Designing a nanobody against an archaeal peptidase

Target, a peptidase from Archaea: MKNTSIKKIIVLQGGEDVAARANKTLFEQILALSKTKNILVIPWTTSDSRKEKKYRKIISNYFREVGFKKIFFLEKSDSDQNIREKFSKVDVVYLPGGDPSILYEEIKKRRLVETKLREFEGIIIGNSAGAIVLSKGTYYDNRFQPGLGLVDFFIKVHFNLTSQTISKPSLCIPENQWVVIVM

Starting nanobody, numbered sequentially: QVQLQESGGGLVQPGGSLRLSCAASGFTFSLMGMGWFRQAPGKEREFVAASIQIGDTTNYADSVKGRFTISTDNAKNTVYLQMNSLNSGDTAVYYCAASNILFSNRRRLEQFKYWGQGTQVTVSS

Backbone model:
């Protein structure tokens, strides 16, 4: 084997109740595996600037409570150099919840970000919308939301056995549960 | 390349104890889901126990809860199965398994990609 160690981990959250810190133990374990103790957030999940500001605060407070040393946010205005620099300073990347269509499209507009995610040697975590974008995507009743395909699965988030139909084989992740994929 | 090697099997009297070990190589042990399965003669391979260090999750088959304990030693890249209060129903070949896909609350045979050769446990008077 040319490479005897695992270089990338993808974590897919089915939709965390972040206010309740429902997956705090998961993040404490992720922090324990992190060498940098730094995390990069790609917060491009809404067009509503008020919601984004609120969610940035919630995320920052949460990750400080977990014990991350530095919390970086990727900005749409970042230069390519800034993007490379932010990725080089972290071994954990987080894609939050919100609108998966917006998150997907914003990443696709910025080719370097997609490239950096594919090359990233560390832990990438996607919550709800973020999980969809890391996957092949998700099928709704009447439409398909594509993902970047970093993992080779279609997924369903916020999964509830009693109310959802599955039109394609999909990895189904209930609220507050998660799946770890070692690449 | 991922390799798993079980040890610690043997013959034991009812009520006795054994500790199985599984040495892992070719991957970063703490990042994998580790599990134990067993197969009795003429039966399907069945889940026994699993450990997922991310999220601090352990799970056991109902038939072994309270009697078996899964644990890990990351320095030795080793997963253990401590088996207490053994009975004749525990006679089986025990397999160590590793998964590259870990569910926070589930283990499935199709989800465990890597397997050891197995170690025989025989419980008889």
């Amino acid at each position: 084997m040319k490479n005897t160690s695992i270089k990338k981990i993808i974590v897919l959250q089915g939709g965390e109740d972040v206010a309740a810190r429902a997956n705090k133990t998961l993040f404490e374990q992720i922090l324990a595996l992190s060498k940098t103790k730094n995390i990069l957030v790609i917060p491009w999940t809404t067009s509503d600037s008020r919601k984004e500001k609120k969610y940035r605060k919630i995320i920052s407070n949460y990750f400080r409570e977990v014990g991350f040393k530095k919390i970086f946010f990727l900005e749409k205005s970042d230069s390519d150099q800034n993007i490379r620099e932010k990725f080089s300073k972290v071994d954990v990347v987080y894609l939050p919840g919100g609108d998966p269509s917006i998150l997907y499209e914003e990443i696709k507009k910025r080719r370097l970000v997609e490239t950096k995610l594919r090359e990233f040697e560390g832990i990438i975590i996607g919550n709800s919308a973020g999980a969809i974008v890391l996957s092949k995507g998700t099928y709704y009743d009447n439409r398909f939301q594509p993902g970047l395909g970093l993992v080779d699965f279609f997924i369903k988030v916020h999964f509830n056995l009693t109310s959802q139909t599955i039109s394609k084989p999909s990895l189904c992740i209930p609220e507050n549960q998660w799946v770890v994929i070692v690449m | 390349q991922v390799q798993l090697q079980e040890s610690g099997g043997g013959l034991v009297q009812p009520g006795g104890s054994l500790r199985l070990s599984c040495a892992a190589s070719g991957f970063t042990f703490s990042l994998m889901g580790m599990g134990w399965f067993r197969q009795a003669p003429g039966k399907e391979r069945e889940f026994v126990a699993a450990s997922i260090q991310i999220g601090d999750t352990t799970n056991y088959a109902d038939s072994v809860k309270g009697r078996f304990t899964i644990s890990t030693d990351n320095a030795k890249n080793t997963v253990y199965l401590q088996m207490n209060s053994l009975n004749s129903g525990d006679t089986a070949v025990y397999y160590c398994a590793a998964s590259n896909i870990l569910f926070s609350n589930r283990r499935r045979l199709e989800q465990f990609k890597y397997w050891g050769q197995g170690t025989q446990v025989t419980v008889s008077s």

All structures and effects are computed rather than measured, with each effect drawn from a comparison of predicted interfaces.

1. What happens on changing leucine 31 to valine in CDR1 and leucine 102 to arginine in CDR3? Result: the variant ranks far worse than the starting nanobody, which remains the template. In the template, binder Leu31 rests against target Ile9 and Leu33, and Leu102 hydrogen-bonds backbone to backbone with target Val180. The variant cannot be placed reliably, perhaps because shorter reach or added charge suits this nonpolar surface poorly.

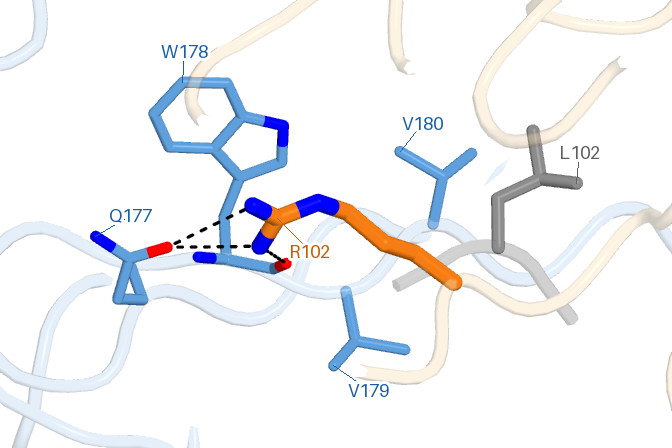
Leucine 102 to arginine, with the old side chain gray, the new one orange and target Gln177 to Val180 blue. Dashes in these pictures mark polar contacts in a single prediction; a bond that most other predictions lack is treated as absent in the text.

2. What about aspartate 56 to glutamate in CDR2, with serine 104 to arginine and asparagine 105 to valine in CDR3? Result: the predicted effect is strongly negative. Binder Asp56 has no stable contact, but Ser104 lies against target Trp178 and bonds to its backbone, while Asn105 meets target Gln177. Arginine may crowd this spot, though the new contacts are uncertain.

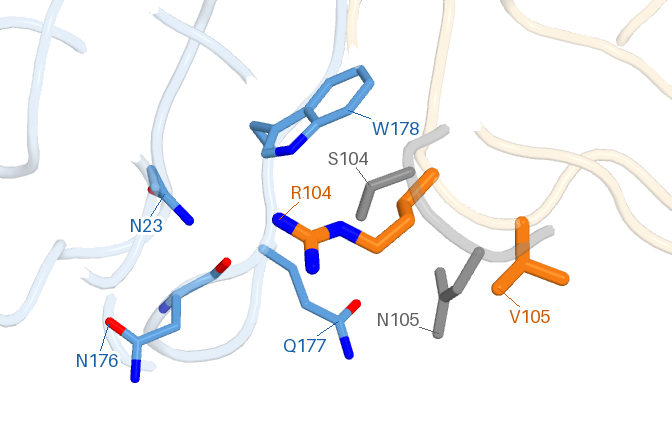
Serine 104 to arginine and asparagine 105 to valine, overlaid on the template near target Gln177 and Trp178.

3. How do isoleucine 101 to valine and leucine 102 to phenylalanine fare in CDR3? Result: the variant scores below the template. Binder Ile101 normally touches target Ile181, next to the backbone pairing of Leu102. Both changes stay hydrophobic, yet no dependable complex emerges, suggesting that shape also matters.

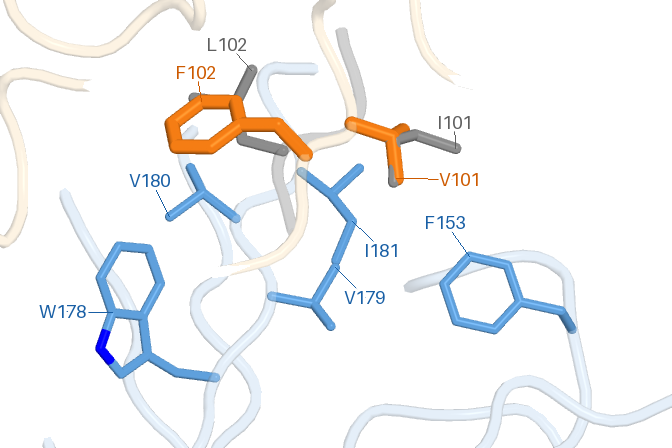
Isoleucine 101 to valine and leucine 102 to phenylalanine, near target Val180 and Ile181.

4. What follows from asparagine 100 to glycine, leucine 102 to aspartate and serine 104 to glycine? Result: this design ranks much lower. The original residues pair their backbones with target Val182, Val180 and Trp178, respectively, as neighboring strands do in a sheet. Flexible glycine and charged aspartate may disfavor that arrangement, and the variant's placement is unresolved.

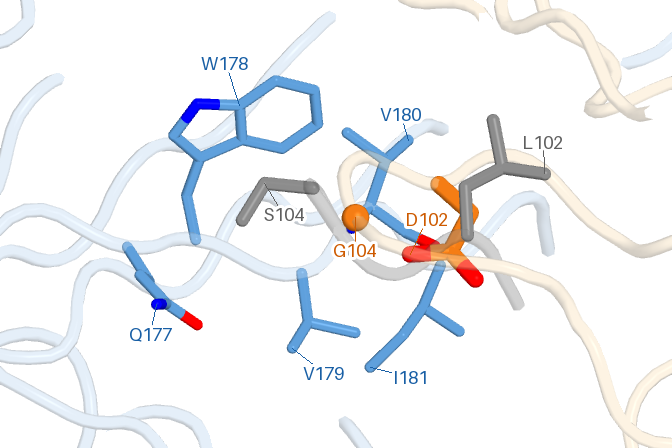
Leucine 102 to aspartate and serine 104 to glycine, superimposed on the template beside target Gln177 to Ile181.

5. How does the template respond to glycine 26 to glutamine, isoleucine 52 to glutamate and asparagine 100 to tyrosine, one in each CDR? Result: the variant scores far below it. Binder Gly26 only grazes target Met1, and Ile52 has no lasting partner. Disturbing Asn100's pairing with target Val182 is a plausible cause, but there is no trustworthy structure to confirm it.

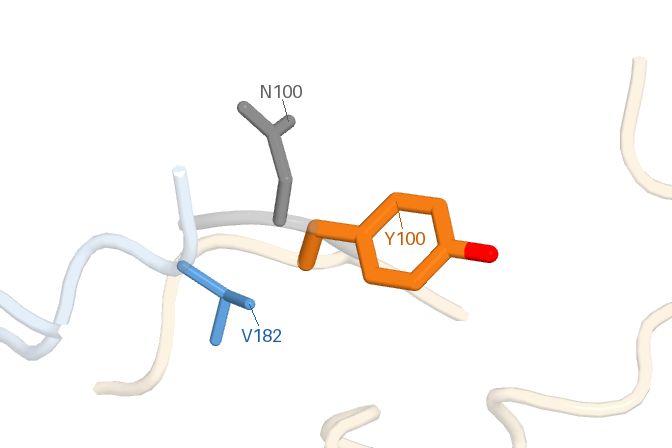
Asparagine 100 to tyrosine, beside target Val182.

6. What comes of asparagine 100 to glycine, isoleucine 101 to proline and phenylalanine 103 to leucine? Result: a large negative effect is predicted. Binder Ile101 contacts target Ile181, and Phe103 covers target Leu171 and Val179. The new geometry is uncertain, but glycine and proline could unsettle the paired strand, and leucine offers less surface.

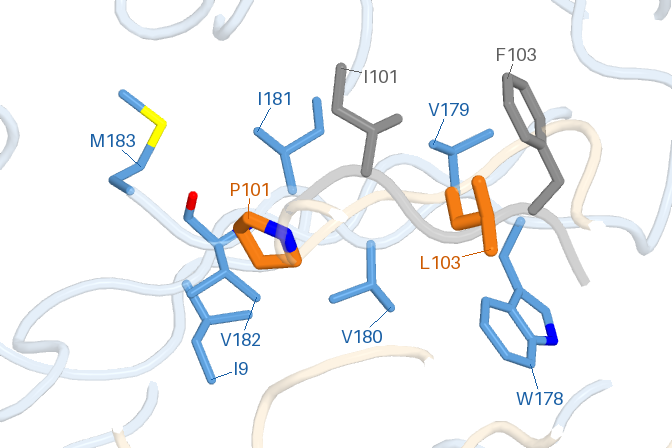
Isoleucine 101 to proline and phenylalanine 103 to leucine, overlaid on the template near target Val179 and Ile181.

7. What is the effect of serine 30 to glycine in CDR1 with serine 104 to glycine? Result: the pair ranks far worse. Binder Ser30 merely brushes target Leu33, whereas Ser104 hydrogen-bonds to target Trp178. Removing the hydroxyl at 104 or loosening either loop might explain why the nanobody finds no clear position.

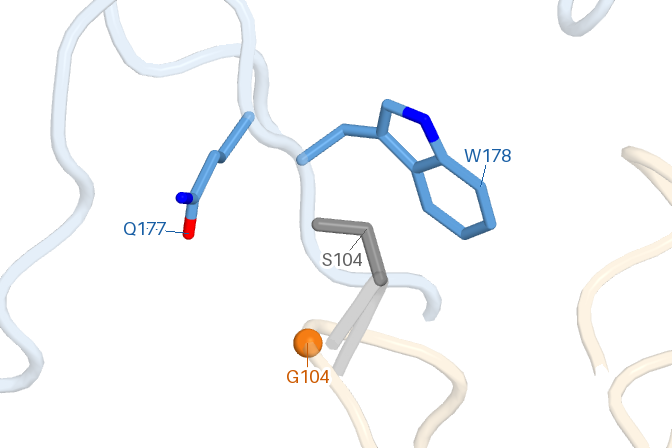
Serine 104 to glycine, set on the template's pose beside target Gln177 and Trp178.

8. How do serine 30 to proline and isoleucine 54 to proline compare with the template? Result: they score well below it. Binder Ile54, in CDR2, leans on target Gln29, while Ser30 is peripheral. Proline restricts the backbone and could reshape either loop, although the altered interface is not reliably modelled.

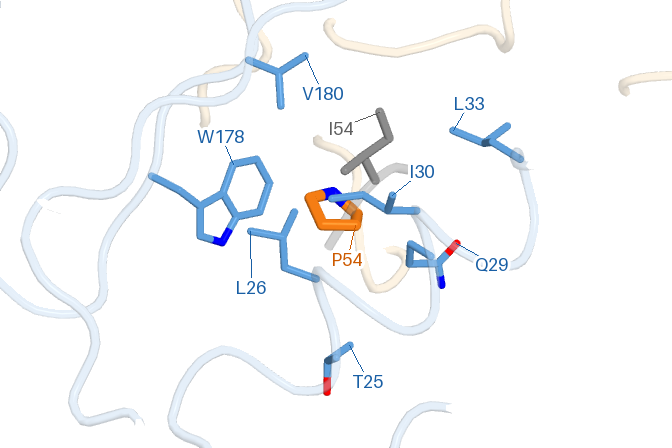
Isoleucine 54 to proline, overlaid on the template near target Gln29 and Leu33.

9. What if isoleucine 52 to phenylalanine accompanies asparagine 100 to tyrosine? Result: the predicted effect is sharply negative. As in trial 5, tyrosine replaces the binder residue paired with target Val182, and the complex becomes uncertain. The repetition casts suspicion on the bulky ring, but both trials also alter Ile52.

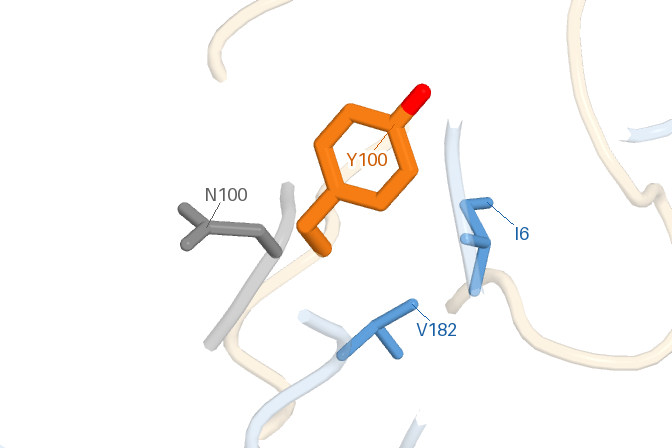
Asparagine 100 to tyrosine, with target Ile6 and Val182.

10. Where do methionine 32 to glutamine, isoleucine 52 to leucine and serine 104 to aspartate leave the design? Result: it ranks far lower. Binder Met32, in CDR1, touches target Val182, and Ile52 lacks a regular contact. Glutamine adds polarity beside that valine, and aspartate may clash electrostatically with the backbone oxygen of target Trp178. Without a reliable pose, both explanations are tentative.

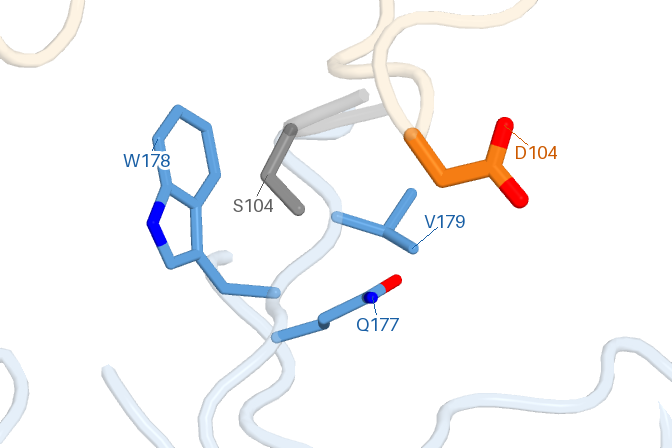
Serine 104 to aspartate, superimposed on the template near target Gln177 to Val179.

11. What do asparagine 100 to proline and serine 104 to phenylalanine do? Result: the design scores far below the template. These changes affect both ends of the binder's paired segment, opposite target Val182 and Trp178. Proline's missing backbone hydrogen or phenylalanine's bulk may be why no convincing fit appears.

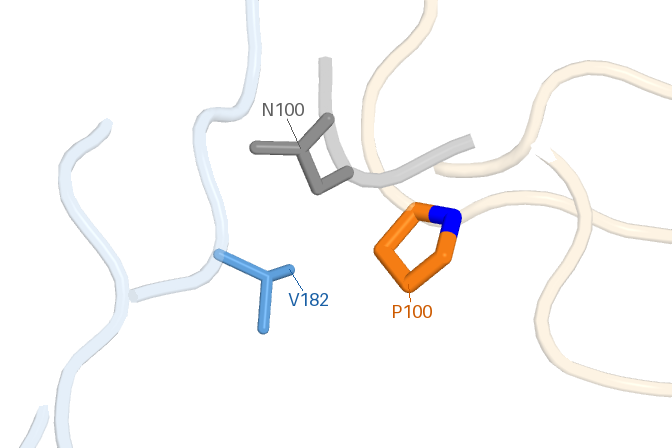
Asparagine 100 to proline, next to target Val182.

12. How does threonine 57 to isoleucine in CDR2 fare with serine 104 to isoleucine? Result: the combination ranks much worse. Binder Thr57 has no consistent contact to lose, while position 104 trades a small polar group for a branched hydrocarbon beside target Trp178. That trade seems the likelier cause, though the variant's contacts are unclear.

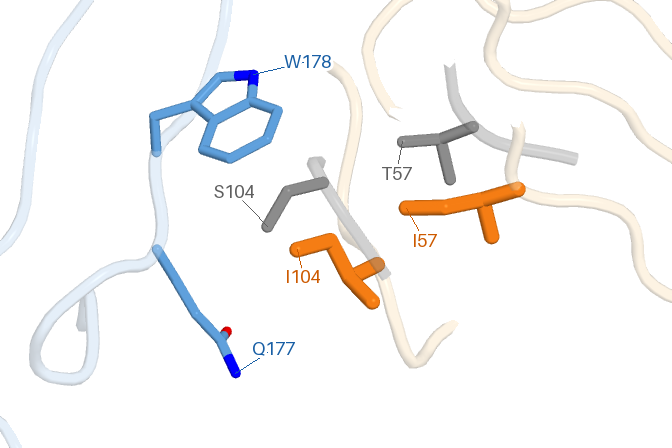
Threonine 57 to isoleucine and serine 104 to isoleucine, with target Gln177 and Trp178.

13. What about threonine 57 to arginine with arginine 106 to glutamine in CDR3? Result: the predicted effect is positive, and this design becomes the template. Unlike threonine, binder Arg57 reaches target Trp178, and arginine's long, flat-ended cationic side chain generally suits aromatic rings. Position 106 has no steady partner before or after. Elsewhere, binder Leu31 replaces Met32 against target Val182, and Ser104 gains contact with target Gln177. Arg57 may explain the gain, but neither change is tested alone.

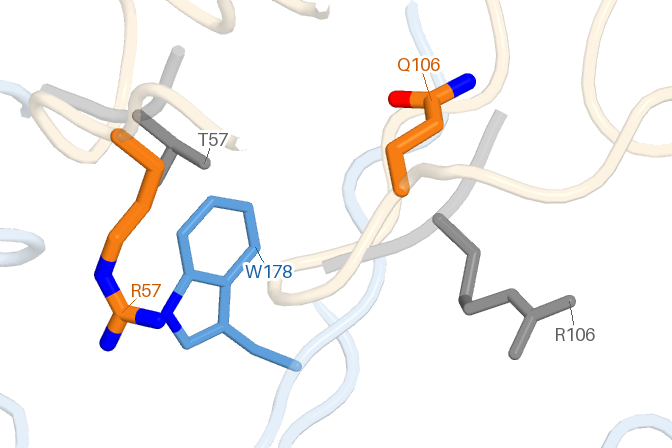
Threonine 57 to arginine and arginine 106 to glutamine, with target Trp178.

14. What follows from glycine 55 to aspartate, asparagine 100 to serine and phenylalanine 103 to valine? Result: the variant ranks far lower than the new template. Binder Gly55, in CDR2, skims target Thr25, Leu26, Gln29 and Trp178, so aspartate may lack room. Shorter side chains could also compromise Asn100's bonding to target Val182 and Phe103's cover of target Leu171 and Val179. The modelled placement is too doubtful to decide.

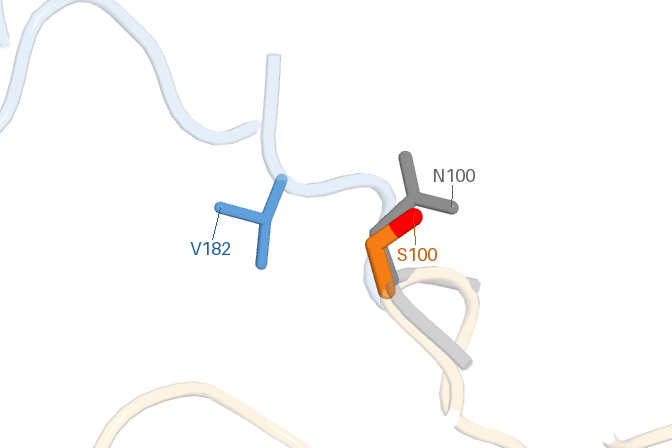
Asparagine 100 to serine, beside target Val182.

15. How do leucine 102 to glutamate and serine 104 to arginine perform? Result: their predicted effect is heavily negative. In this template, binder Leu102 nestles against target Val180 and Ser104 against target Gln177 and Trp178, in addition to their backbone pairing. Long charged residues probably suit these sites poorly, and no credible arrangement is found.

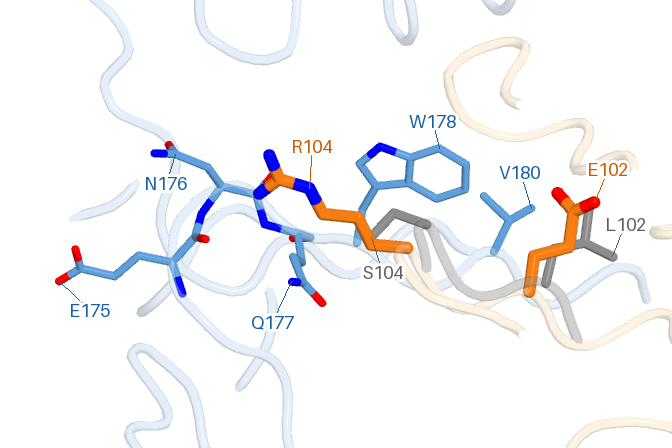
Leucine 102 to glutamate and serine 104 to arginine, overlaid on the template near target Trp178 and Val180.

16. What happens with leucine 31 to serine and serine 104 to threonine? Result: the pair scores far below the template. Binder Ser31 still touches target Val182 but loses Ile9 and Leu33. Binder Thr104 keeps its contact with target Gln177 and its hydrogen bonding to Trp178, yet no longer packs against that tryptophan. Preserving those bonds is apparently insufficient when packing is lost.

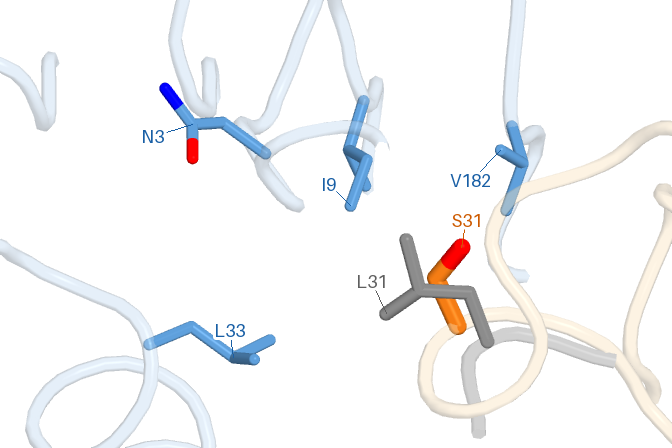
Leucine 31 to serine, with target Ile9, Leu33 and Val182.

17. What comes of glycine 33 to alanine in CDR1, aspartate 56 to glycine and phenylalanine 103 to tyrosine? Result: the design ranks higher and becomes the template. Binder position 33 has no stable contact either way. Gly56 gives up aspartate's contact with target Thr25 and just brushes Gln29, while binder Tyr103 keeps target Val179 but loses Leu171. These contacts do not explain the improvement.

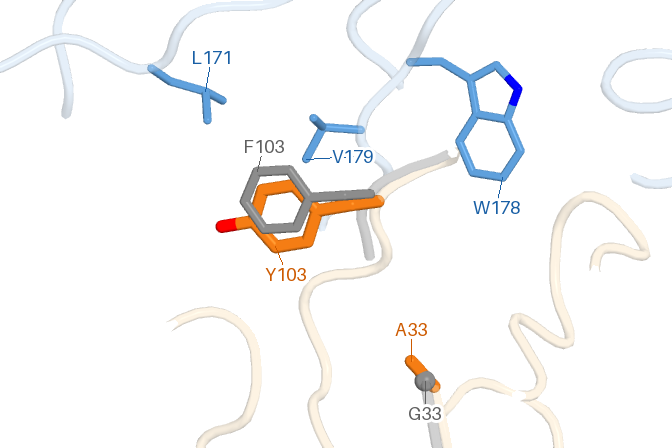
Phenylalanine 103 to tyrosine and glycine 33 to alanine, with target Leu171, Trp178 and Val179.

The best design carries Ala33, Gly56, Arg57, Tyr103 and Gln106, from trials 13 and 17. It ranks far better than the start, and its interface is predicted with moderate confidence.

Final nanobody: QVQLQESGGGLVQPGGSLRLSCAASGFTFSLMAMGWFRQAPGKEREFVAASIQIGGRTNYADSVKGRFTISTDNAKNTVYLQMNSLNSGDTAVYYCAASNILYSNQRRLEQFKYWGQGTQVTVSS

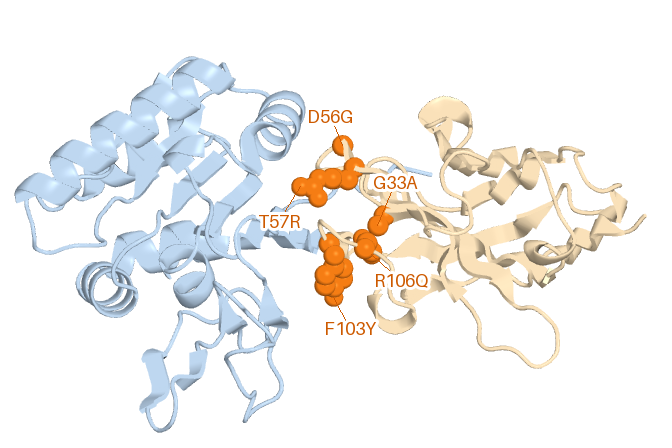
The final complex, with the target pale blue, the binder pale orange and side chains that differ from the start as orange spheres.

The predictions favor a CDR3 that runs along the target strand from Trp178 to Val182, pairing through the backbones of binder Asn100, Leu102 and Ser104. They favor asparagine at 100, hydrophobic Ile101 and Leu102 against target Ile181 and Val180, an aromatic ring at 103 against target Val179, and small, polar serine at 104.

Hydrophobic side chains complete the modelled interface: binder Leu31 meets target Ile6, Leu33 and Val182, Ile52 meets target Trp178, and Ile54 meets target Leu33 and Val180. Binder Arg57 is retained, although its contact with target Trp178 is not among those of the final design.

Because changes always come in groups, individual preferences remain inferences. Still, every variant that alters binder position 31, 100, 101, 102 or 104 ranks lower. The predictions favor keeping those residues, avoiding glycine, proline, charge or extra bulk at the paired positions, and exploring mainly around the edges of the interface.